Substitutions in a minibinder against a Halobacteriales polymerase beta nucleotidyltransferase domain-containing protein

Target sequence: MRSRTEISGVDVDAIHRILESAPVTVGVIFGSVSRGDDHERSDVDLAVAYEEGLSAAERTRERLSLIERLSVRLGTDSIDVTGIRDLPPEPHQSIRNNGVVVYGSFAEAEALLDSAESTRTKEQTIEAFDDILGDIRRVV

Starting binder: SEEELKELADMAIDEFIDVVGPEINGYDARLLLEKIDKEGGEKEALSILYNAFKDSDDPDVKYMVRQIKKILQ

The predicted pose of the binder on its target:
């Protein structure tokens, strides 16, 4: 991981300011944009750590708020915001090798990656979604 | 309960965004925010996801919007 620096085509200062005003403690840009390989309409991939004490509902609200604010400020619809604790295993190495810490500390970002229990596959995510919808049907 | 339904809807939104990633845009995120703050807005929030992604070519997204459609009917 690197400290906040210039990334071609990305306004990292704007991202920093948005994260600074949100209830997050860490923000890391990763993926193809952080490697300088954005020729293929690369997304802005942002991993964040939410402040302790936020409920699941509060984290969902903040995730949506960040997506909206970043999309408007950066002028792009290609923003992916994910909790750093919720990342599947594949991005972990990308973040360690090429991630750019735009808010917070390297030490915290690395500790969160080391402690993450991110074993969830896309198939498992869809299964969780399906189970939740089943629960919604039973409540209604 | 209404609280239980709100929590479930928030969880469903979060899982959906994990799958679609950057395909969700800022406008739809704002609409979702407005509905999850609203009492009884849970079906409206799911409808936003359905309408935004009903024409997706991704088989996984197609599956998820079909499941949403079942809730909305």
């Amino acid at each position: 991981m690197r400290s906040r620096t210039e990334i071609s085509g990305v306004d990292v200062d704007a991202i920093h300011r948005i994260l600074e005003s949100a209830p997050v403690t860490v923000g890391v840009i990763f993926g193809s944009v952080s490697r300088g390989d954005d020729h293929e309409r690369s997304d802005v991939d942002l991993a964040v750590a939410y402040e302790e004490g936020l409920s699941a509902a509060e984290r969902t609200r903040e995730r949506l708020s960040l997506i909206e604010r970043l999309s408007v400020r950066l002028g792009t619809d290609s923003i992916d915001v994910t909790g750093i604790r919720d990342l599947p295993p594949e991005p972990h190495q990308s973040i360690r090798n090429n991630g750019v810490v735009v808010y917070g500390s390297f030490a915290e970002a690395e500790a969160l990656l080391d402690s993450a229990e991110s074993t969830r596959t896309k198939e498992q995510t869809i299964e969780a979604f399906d189970d939740i919808l089943g629960d919604i049907r039973r409540v209604v | 309960s209404e609280e239980e339904l709100k929590e479930l809807a928030d969880m469903a939104i979060d899982e959906f965004i994990d799958v679609v990633g950057p395909e969700i845009n800022g406008y739809d995120a704002r609409l979702l925010l407005e509905k999850i703050d609203k009492e009884g807005g849970e079906k409206e929030a799911l409808s936003i996801l359905y309408n935004a992604f009903k024409d997706s070519d991704d088989p996984d997204v197609k599956y998820m919007v079909r499941q949403i459609k079942k809730i909305l009917q």

All structures and changes in binding described here are computed predictions, not measurements.

Mutant 1. The parent, meaning the best design so far, is the starting binder. Its Ala12, against target Phe129, goes to Lys, as does Asp18, which salt-bridges target Arg63 and Arg120. At a quick pass, this seems to hurt predicted binding badly. No reliable complex emerges. Lys12 may crowd the phenyl ring and Lys18 may repel the arginines, but the effects cannot be separated.

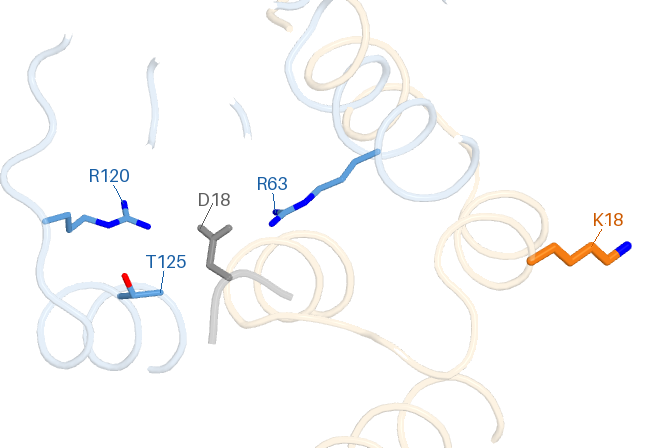
Asp18 to Lys, overlaid on the parent's pose near target Arg63, Arg120 and Thr125, with the old side chain gray, the new one orange and target residues blue. These views use one predicted model apiece and draw its polar contacts as dashes; the text follows the consensus of the predictions, so the two can differ.

Mutant 2. Glu15 to Ile replaces a helix 1 residue that pairs with target Arg120 and rests on Thr125 and Phe129, while Lys70 to Glu changes one that grazes target Arg137. Predicted binding is about flat against the parent. Ile15 gives up the salt bridge but adds target Ala128 and Ile132, Glu70 pairs with Arg137, and binder Val19 leaves Thr125. Gains and losses plausibly cancel.

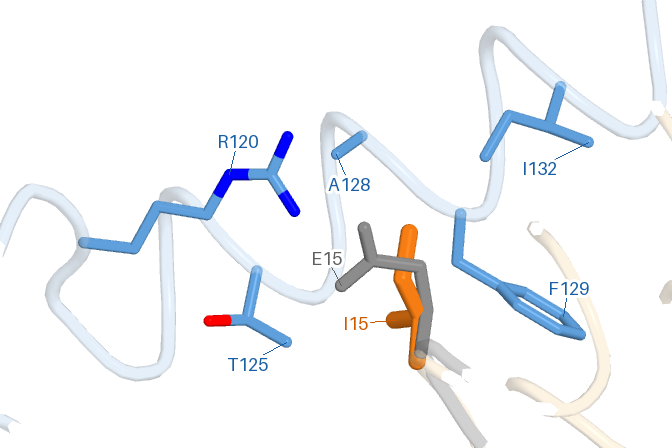
Glu15 to Ile with target Arg120, Thr125, Ala128, Phe129 and Ile132.

Mutant 3. Met11 to Trp and Ile71 to Leu alter side chains that lie on target Ile132 and on target Leu133 and Arg137, respectively. The computed call is no real difference. Trp11 still meets only Ile132, and Leu71, in helix 4, trades Leu133 for Ile136. Both remain hydrophobic, which probably suits this nonpolar stretch of target helix.

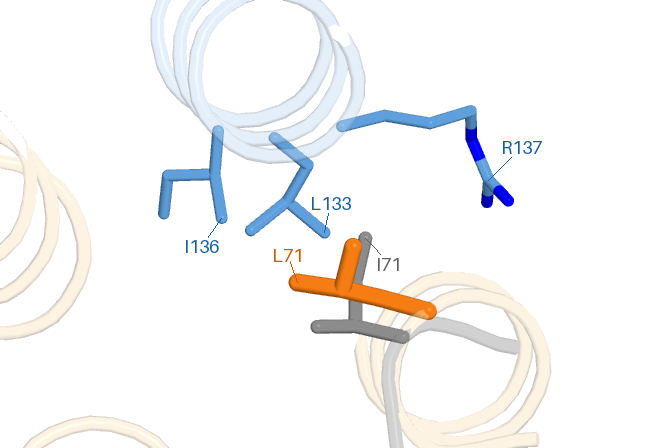
Ile71 to Leu with target Leu133, Ile136 and Arg137.

Mutant 4. Two changes are made to the binder: Asp14 to Glu, at a salt bridge and backbone hydrogen bond with target Arg63, and Leu33 to Tyr, where helix 2 covers target Arg61, Leu64 and Ser65. The predicted outcome is a decline. Glu14 keeps the salt bridge and hydrogen-bonds to target Thr60, but the backbone bond goes, and binder Asp10 leaves Thr60. Tyr33 loses Leu64. Either larger side chain may fit less snugly.

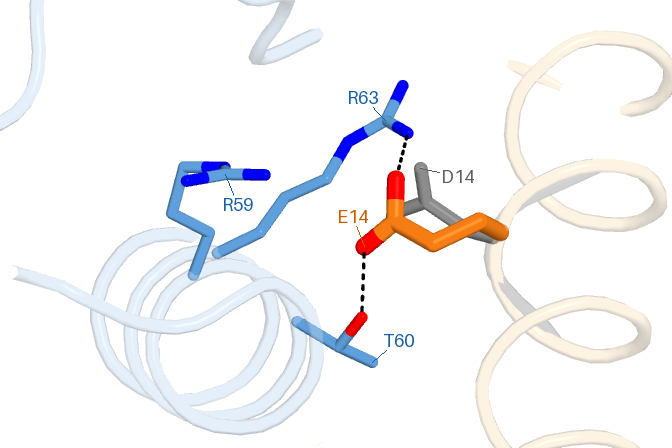
Asp14 to Glu with target Arg59, Thr60 and Arg63.

Mutant 5. Next come Glu15 to Trp, beside target Arg120, Thr125 and Phe129, and Ile17 to Tyr, on target Arg63, Leu64 and Ile67. This binder is predicted to bind far more weakly than the parent, with no dependable docked structure. Position 15 has already accepted Ile, so losing its charge is an unlikely explanation. Added aromatic bulk at either site is more plausible.

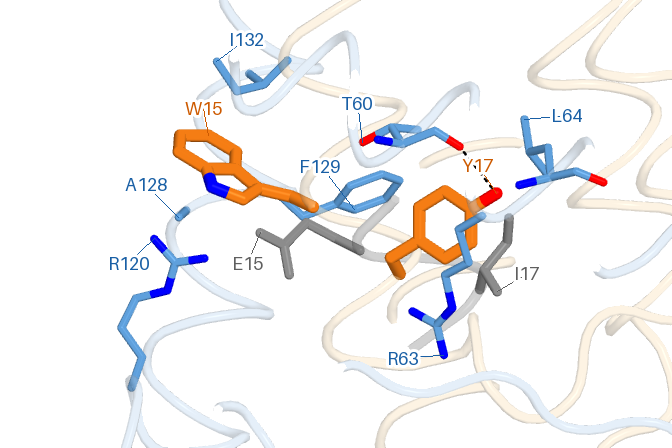
Glu15 to Trp and Ile17 to Tyr with target Thr60, Arg63, Leu64, Arg120, Ala128, Phe129 and Ile132.

Mutant 6. Ala12 to Ile and Met64 to Phe both involve neighbors of target Phe129, with Met64 also touching target Ile126. The modelled verdict is strongly unfavorable. Ile12 reaches target Ile132 and Ile136, and a few contacts appear elsewhere, but Phe64 loses Ile126. Binder Leu5, Phe16 and Val19 also lose target Ile136, Phe129 and Thr125, respectively. Overfilling the space around Phe129 may displace the surrounding packing.

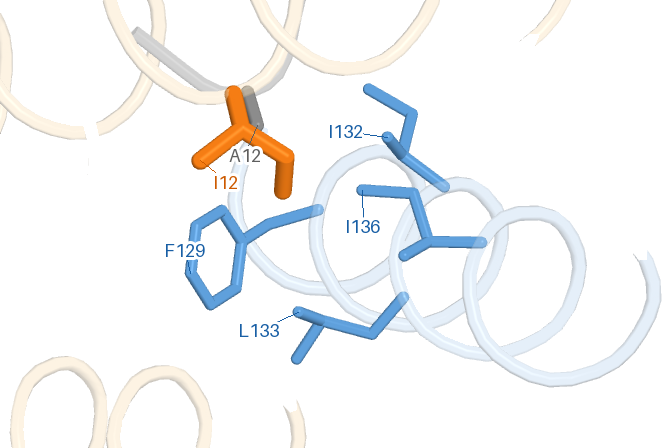
Ala12 to Ile with target Phe129, Ile132, Leu133 and Ile136.

Mutant 7. Phe16 to Asn replaces a ring lying on target Phe129, and Pro22 to Tyr changes a loop residue against target Asp43, Ser78, Ile79 and Asp80. On a first look, predicted binding suffers greatly. The complex cannot be placed with confidence. Small, polar Asn is probably a poor substitute for aromatic packing, though Tyr22 could also crowd the loop.

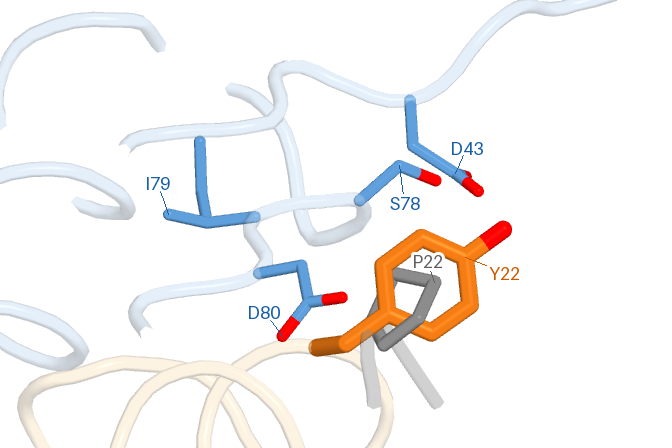
Pro22 to Tyr, overlaid on the parent's pose, with target Asp43, Ser78, Ile79 and Asp80.

Mutant 8. Pro22 to Gly revisits the loop against target Asp43 and Ser78 to Asp80, while Asp37 to Glu lengthens the salt-bridge partner of target Arg61. Predicted binding is up, and this becomes the parent. Gly22 only brushes the target, Glu37 lies against Arg61 without the salt bridge, and binder Ile13 gains target Thr60. The contacts alone hardly explain the gain, although a more flexible loop might let the helices settle better.

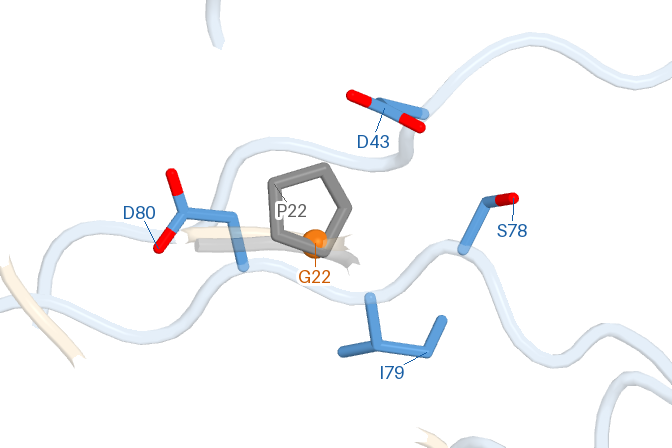
Pro22 to Gly with target Asp43, Ser78, Ile79 and Asp80.

Mutant 9. Leu33, on target Arg61, Leu64 and Ser65, goes to Ile, and Lys70, at the fringe of target Arg137, goes to Asn. The prediction calls it about even. Ile33 drops Arg61 but keeps Leu64, which Tyr33 did not, and Asn70 stays marginal. Binder Ile17 and Ala29 pick up target Leu64 and Glu68, respectively. Keeping Leu64 covered may be what counts.

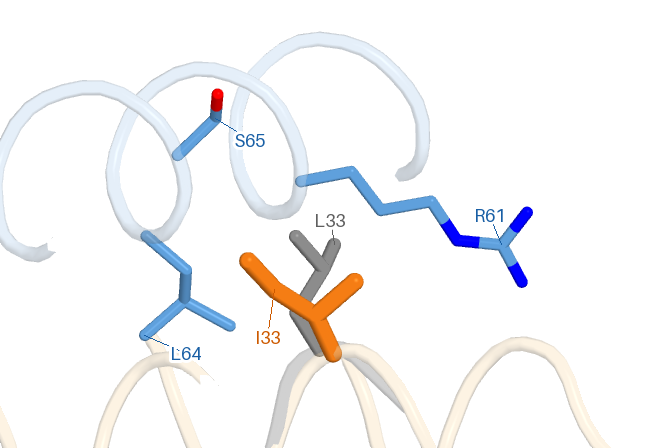
Leu33 to Ile with target Arg61, Leu64 and Ser65.

Mutant 10. The binder takes Ile13 to Val, over target Thr60 and Leu64, and Ala29 to Gly, over target Leu64 and Ile67. The computed result is a steep decline. Both smaller residues scarcely reach the target, and binder Gly26 loses its backbone hydrogen bond to target Asp77. Trimming both may leave Leu64 underpacked, even with binder Ile17 moving in, and glycine may destabilize helix 2.

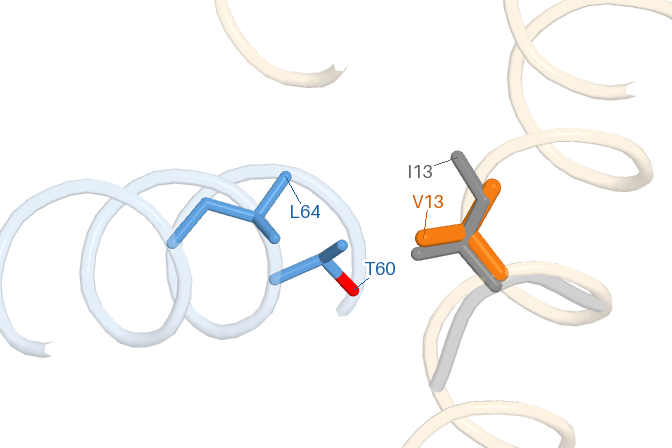
Ile13 to Val with target Thr60 and Leu64.

Mutant 11. Here Glu4, on target Val139, goes to Arg, and Leu32, on target Leu64, goes to Glu. This binder is expected to bind much more weakly than the parent. With no trustworthy pose, the cause is a guess. A carboxylate against a leucine is the likelier culprit, since burying charge is costly, but Arg4 is not tested alone.

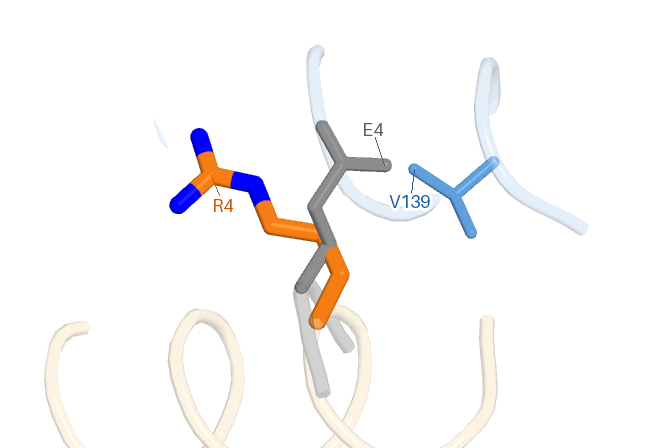
Glu4 to Arg with target Val139.

Mutant 12. Asp18 to Ala removes the acid facing target Arg63 and Arg120, and Ile36 to Phe enlarges a residue on target Arg61. The predicted verdict is very unfavorable. Ala18 only skims Arg63 and Thr125. Phe36 and binder Ile17 reach target Leu64, but binder Ile13 loses both Leu64 and Thr60, and Asp10 leaves Thr60. The missing polar partner and the intruding ring could each contribute.

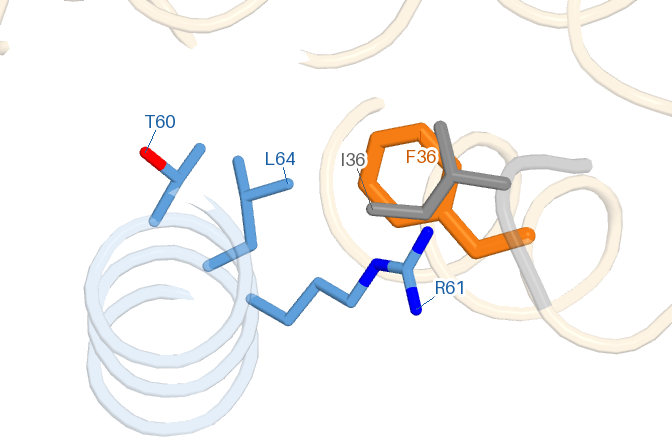
Ile36 to Phe with target Thr60, Arg61 and Leu64.

Mutant 13. Ala12, against target Phe129, goes to Gly, and Gly21, a loop residue just within reach of target Ile79 and Asp80, goes to Asp. A quick pass suggests a large loss in predicted binding, with no convincing complex. Asp21 may repel Asp80 or strain the turn. Position 12 has now fared badly as Lys, Ile and Gly, always with a second substitution, hinting that it needs a small, helix-favoring residue.

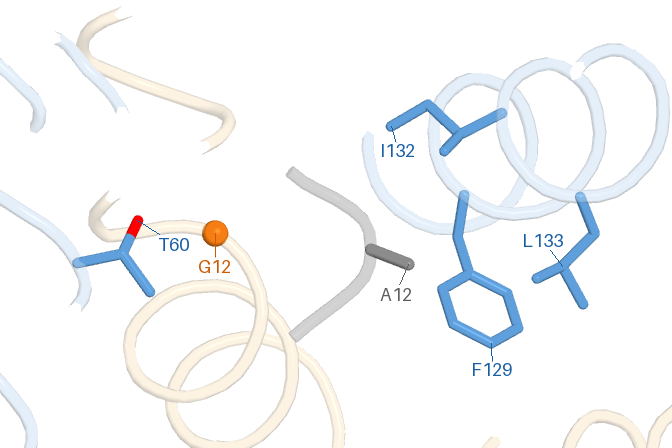
Ala12 to Gly, overlaid on the parent's pose, with target Thr60, Phe129, Ile132 and Leu133.

Mutant 14. Leu8 to Ile sits on target Ile132, Asp135 and Ile136, and Glu15 to Arg reverses the charge paired with target Arg120. Modelled binding stays roughly level with the parent. Ile8 keeps the same partners, though binder Glu4 leaves target Val139. Arg15 comes near the like charges of target Arg63 and Arg120, yet lies along Arg120, Thr125, Ala128 and Phe129. Packing apparently matters more here than charge.

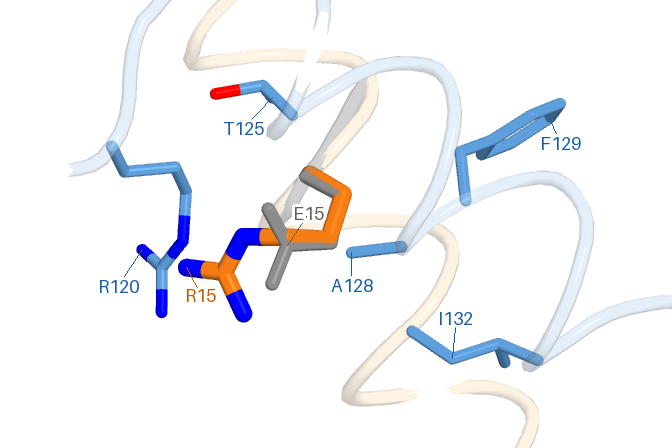
Glu15 to Arg with target Arg120, Thr125, Ala128, Phe129 and Ile132.

Mutant 15. Ser1, barely in contact with target Val139, goes to Asp, and Leu8, on target Ile132, Asp135 and Ile136, goes to Phe. The call is no appreciable difference in predicted binding. Asp1 remains peripheral, while Phe8 exchanges Ile132 for Val139. This end of the interface seems to accommodate several hydrophobic shapes.

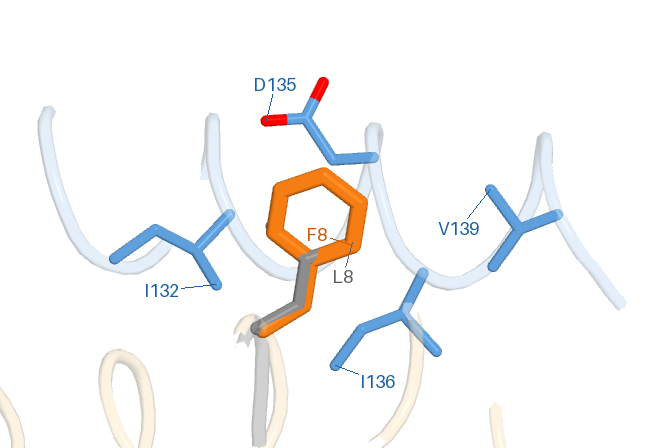
Leu8 to Phe with target Ile132, Asp135, Ile136 and Val139.

Mutant 16. The changes are Asp10 to Ala, against target Ala57 and Thr60, and Ile71 to Leu, against target Leu133, Ile136 and Arg137. The predicted outcome is an improvement, and both carry forward into the new parent. Ala10 keeps its partners and adds a backbone hydrogen bond to Thr60, while Leu71 releases Leu133. Binder Glu7, Glu15 and Leu46 gain target Ala57, Ala128 and Leu133, respectively. Removing an acid with no salt bridge may allow a closer fit. Leu71 made little difference alongside Trp11, which points toward Ala10 without isolating it.

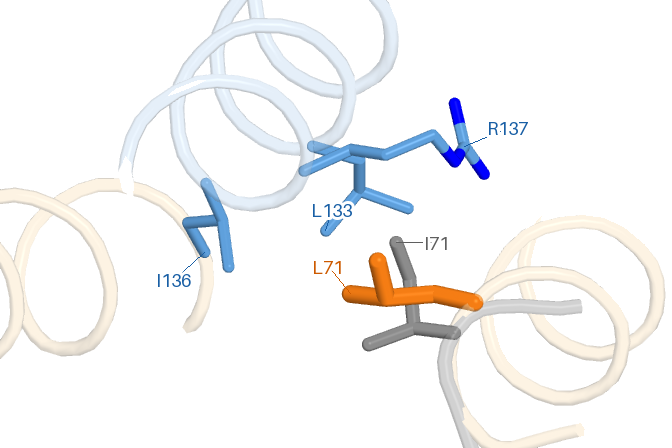
Ile71 to Leu with target Leu133, Ile136 and Arg137.

Mutant 17. Ile17 to Val shortens a residue on target Arg63 and Ile67, and Gln67 to Lys changes one at the edge of target Phe129, Asp130 and Leu133. This binder is predicted to bind about as strongly as the parent. Val17 keeps Arg63 but loses target Ile67, apparently an affordable loss. Lys67 stays peripheral and forms no salt bridge with Asp130.

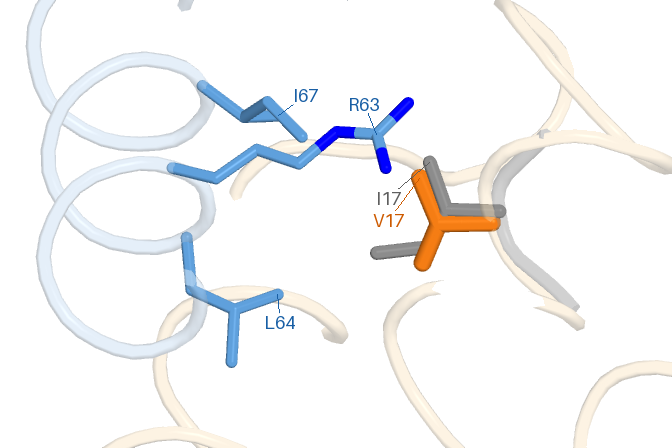
Ile17 to Val with target Arg63, Leu64 and Ile67.

Mutant 18. Asp18, now paired only with target Arg63, goes to Asn, and loop residue Ile24, which grazes target Ile67, Asp77 and Ile79, goes to Leu. The computed verdict is neutral. Asn18 hydrogen-bonds to Arg63 and Leu24 remains loosely engaged. Binder Glu7 shifts from target Ala57 to Ala56, and binder Leu46 leaves Leu133. Given the Lys and Ala mutants, position 18 may need a hydrogen-bond acceptor more than a charge.

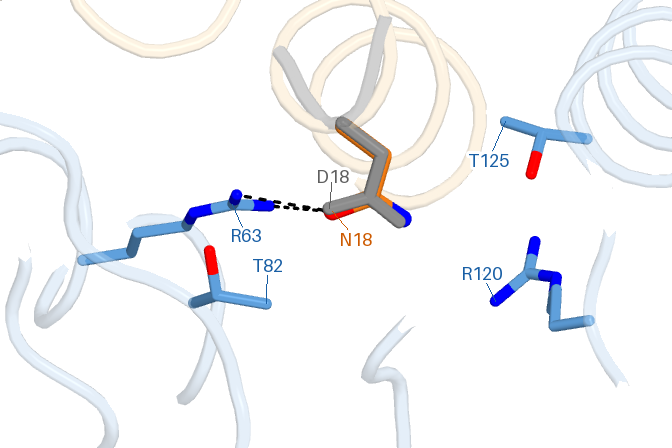
Asp18 to Asn with target Arg63, Thr82, Arg120 and Thr125.

Mutant 19. Ile13 to Val, on target Thr60 and Leu64, is paired with Ile24 to Leu, near target Ile67, Asp77 and Ile79. At a glance, predicted binding is essentially unchanged. Val13 keeps both partners this time, binder Ile17 gains Leu64, and Leu24 still touches only lightly. This casts suspicion on Gly29 in mutant 10, although the parent and accompanying substitution differ.

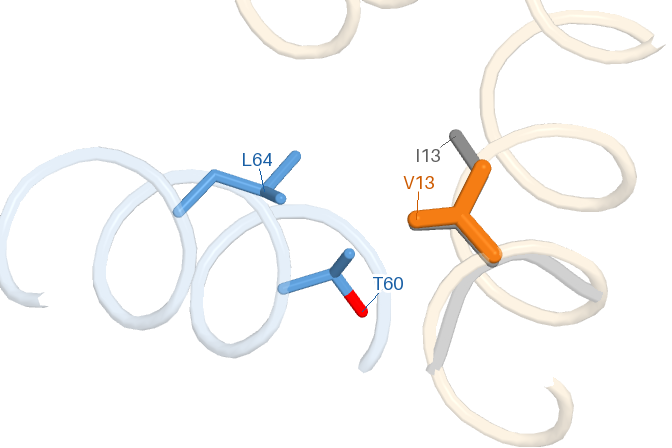
Ile13 to Val with target Thr60 and Leu64.

The best design overall is mutant 16, carrying Asp10 to Ala, Pro22 to Gly, Asp37 to Glu and Ile71 to Leu. It is predicted to bind far better than the starting binder, with a confidently modelled interface.

Final binder: SEEELKELAAMAIDEFIDVVGGEINGYDARLLLEKIEKEGGEKEALSILYNAFKDSDDPDVKYMVRQIKKLLQ

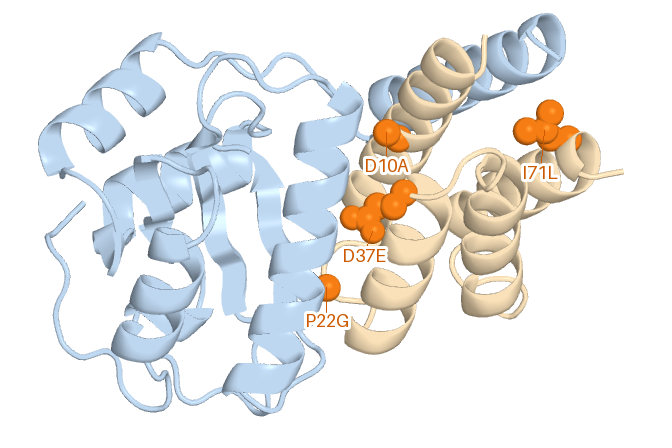
The final complex, with the target pale blue, the binder pale orange and side chains that differ from the start as orange spheres.

The predictions favor close nonpolar packing on two helical patches of this target, though the paired substitutions make every single-position preference tentative. Around target Phe129, Ile132 and Ile136, they favor a small Ala12 flanked by Phe16 and Met64, with more freedom among hydrophobic residues at binder positions 8, 11 and 71. Around target Thr60 and Leu64, they favor Ala10 and Ala29, with aliphatic side chains at positions 13, 17, 32, 33 and 36.

Among polar contacts, target Arg63 seems best served by binder Asp14 plus Asp or Asn at 18, while the Glu15 salt bridge appears dispensable. Binder Asp58 and Asp60 pair with target Lys122, and Tyr63 hydrogen-bonds to target Asp130, but these are untested. The best design also has Gly21 and Gly22 in its loop and Glu37 along target Arg61. The predictions disfavor combinations that add bulk near target Phe129 or Leu64, put charge against those residues, face Arg63 with lysine, or replace the helical Ala12 or Ala29 with glycine.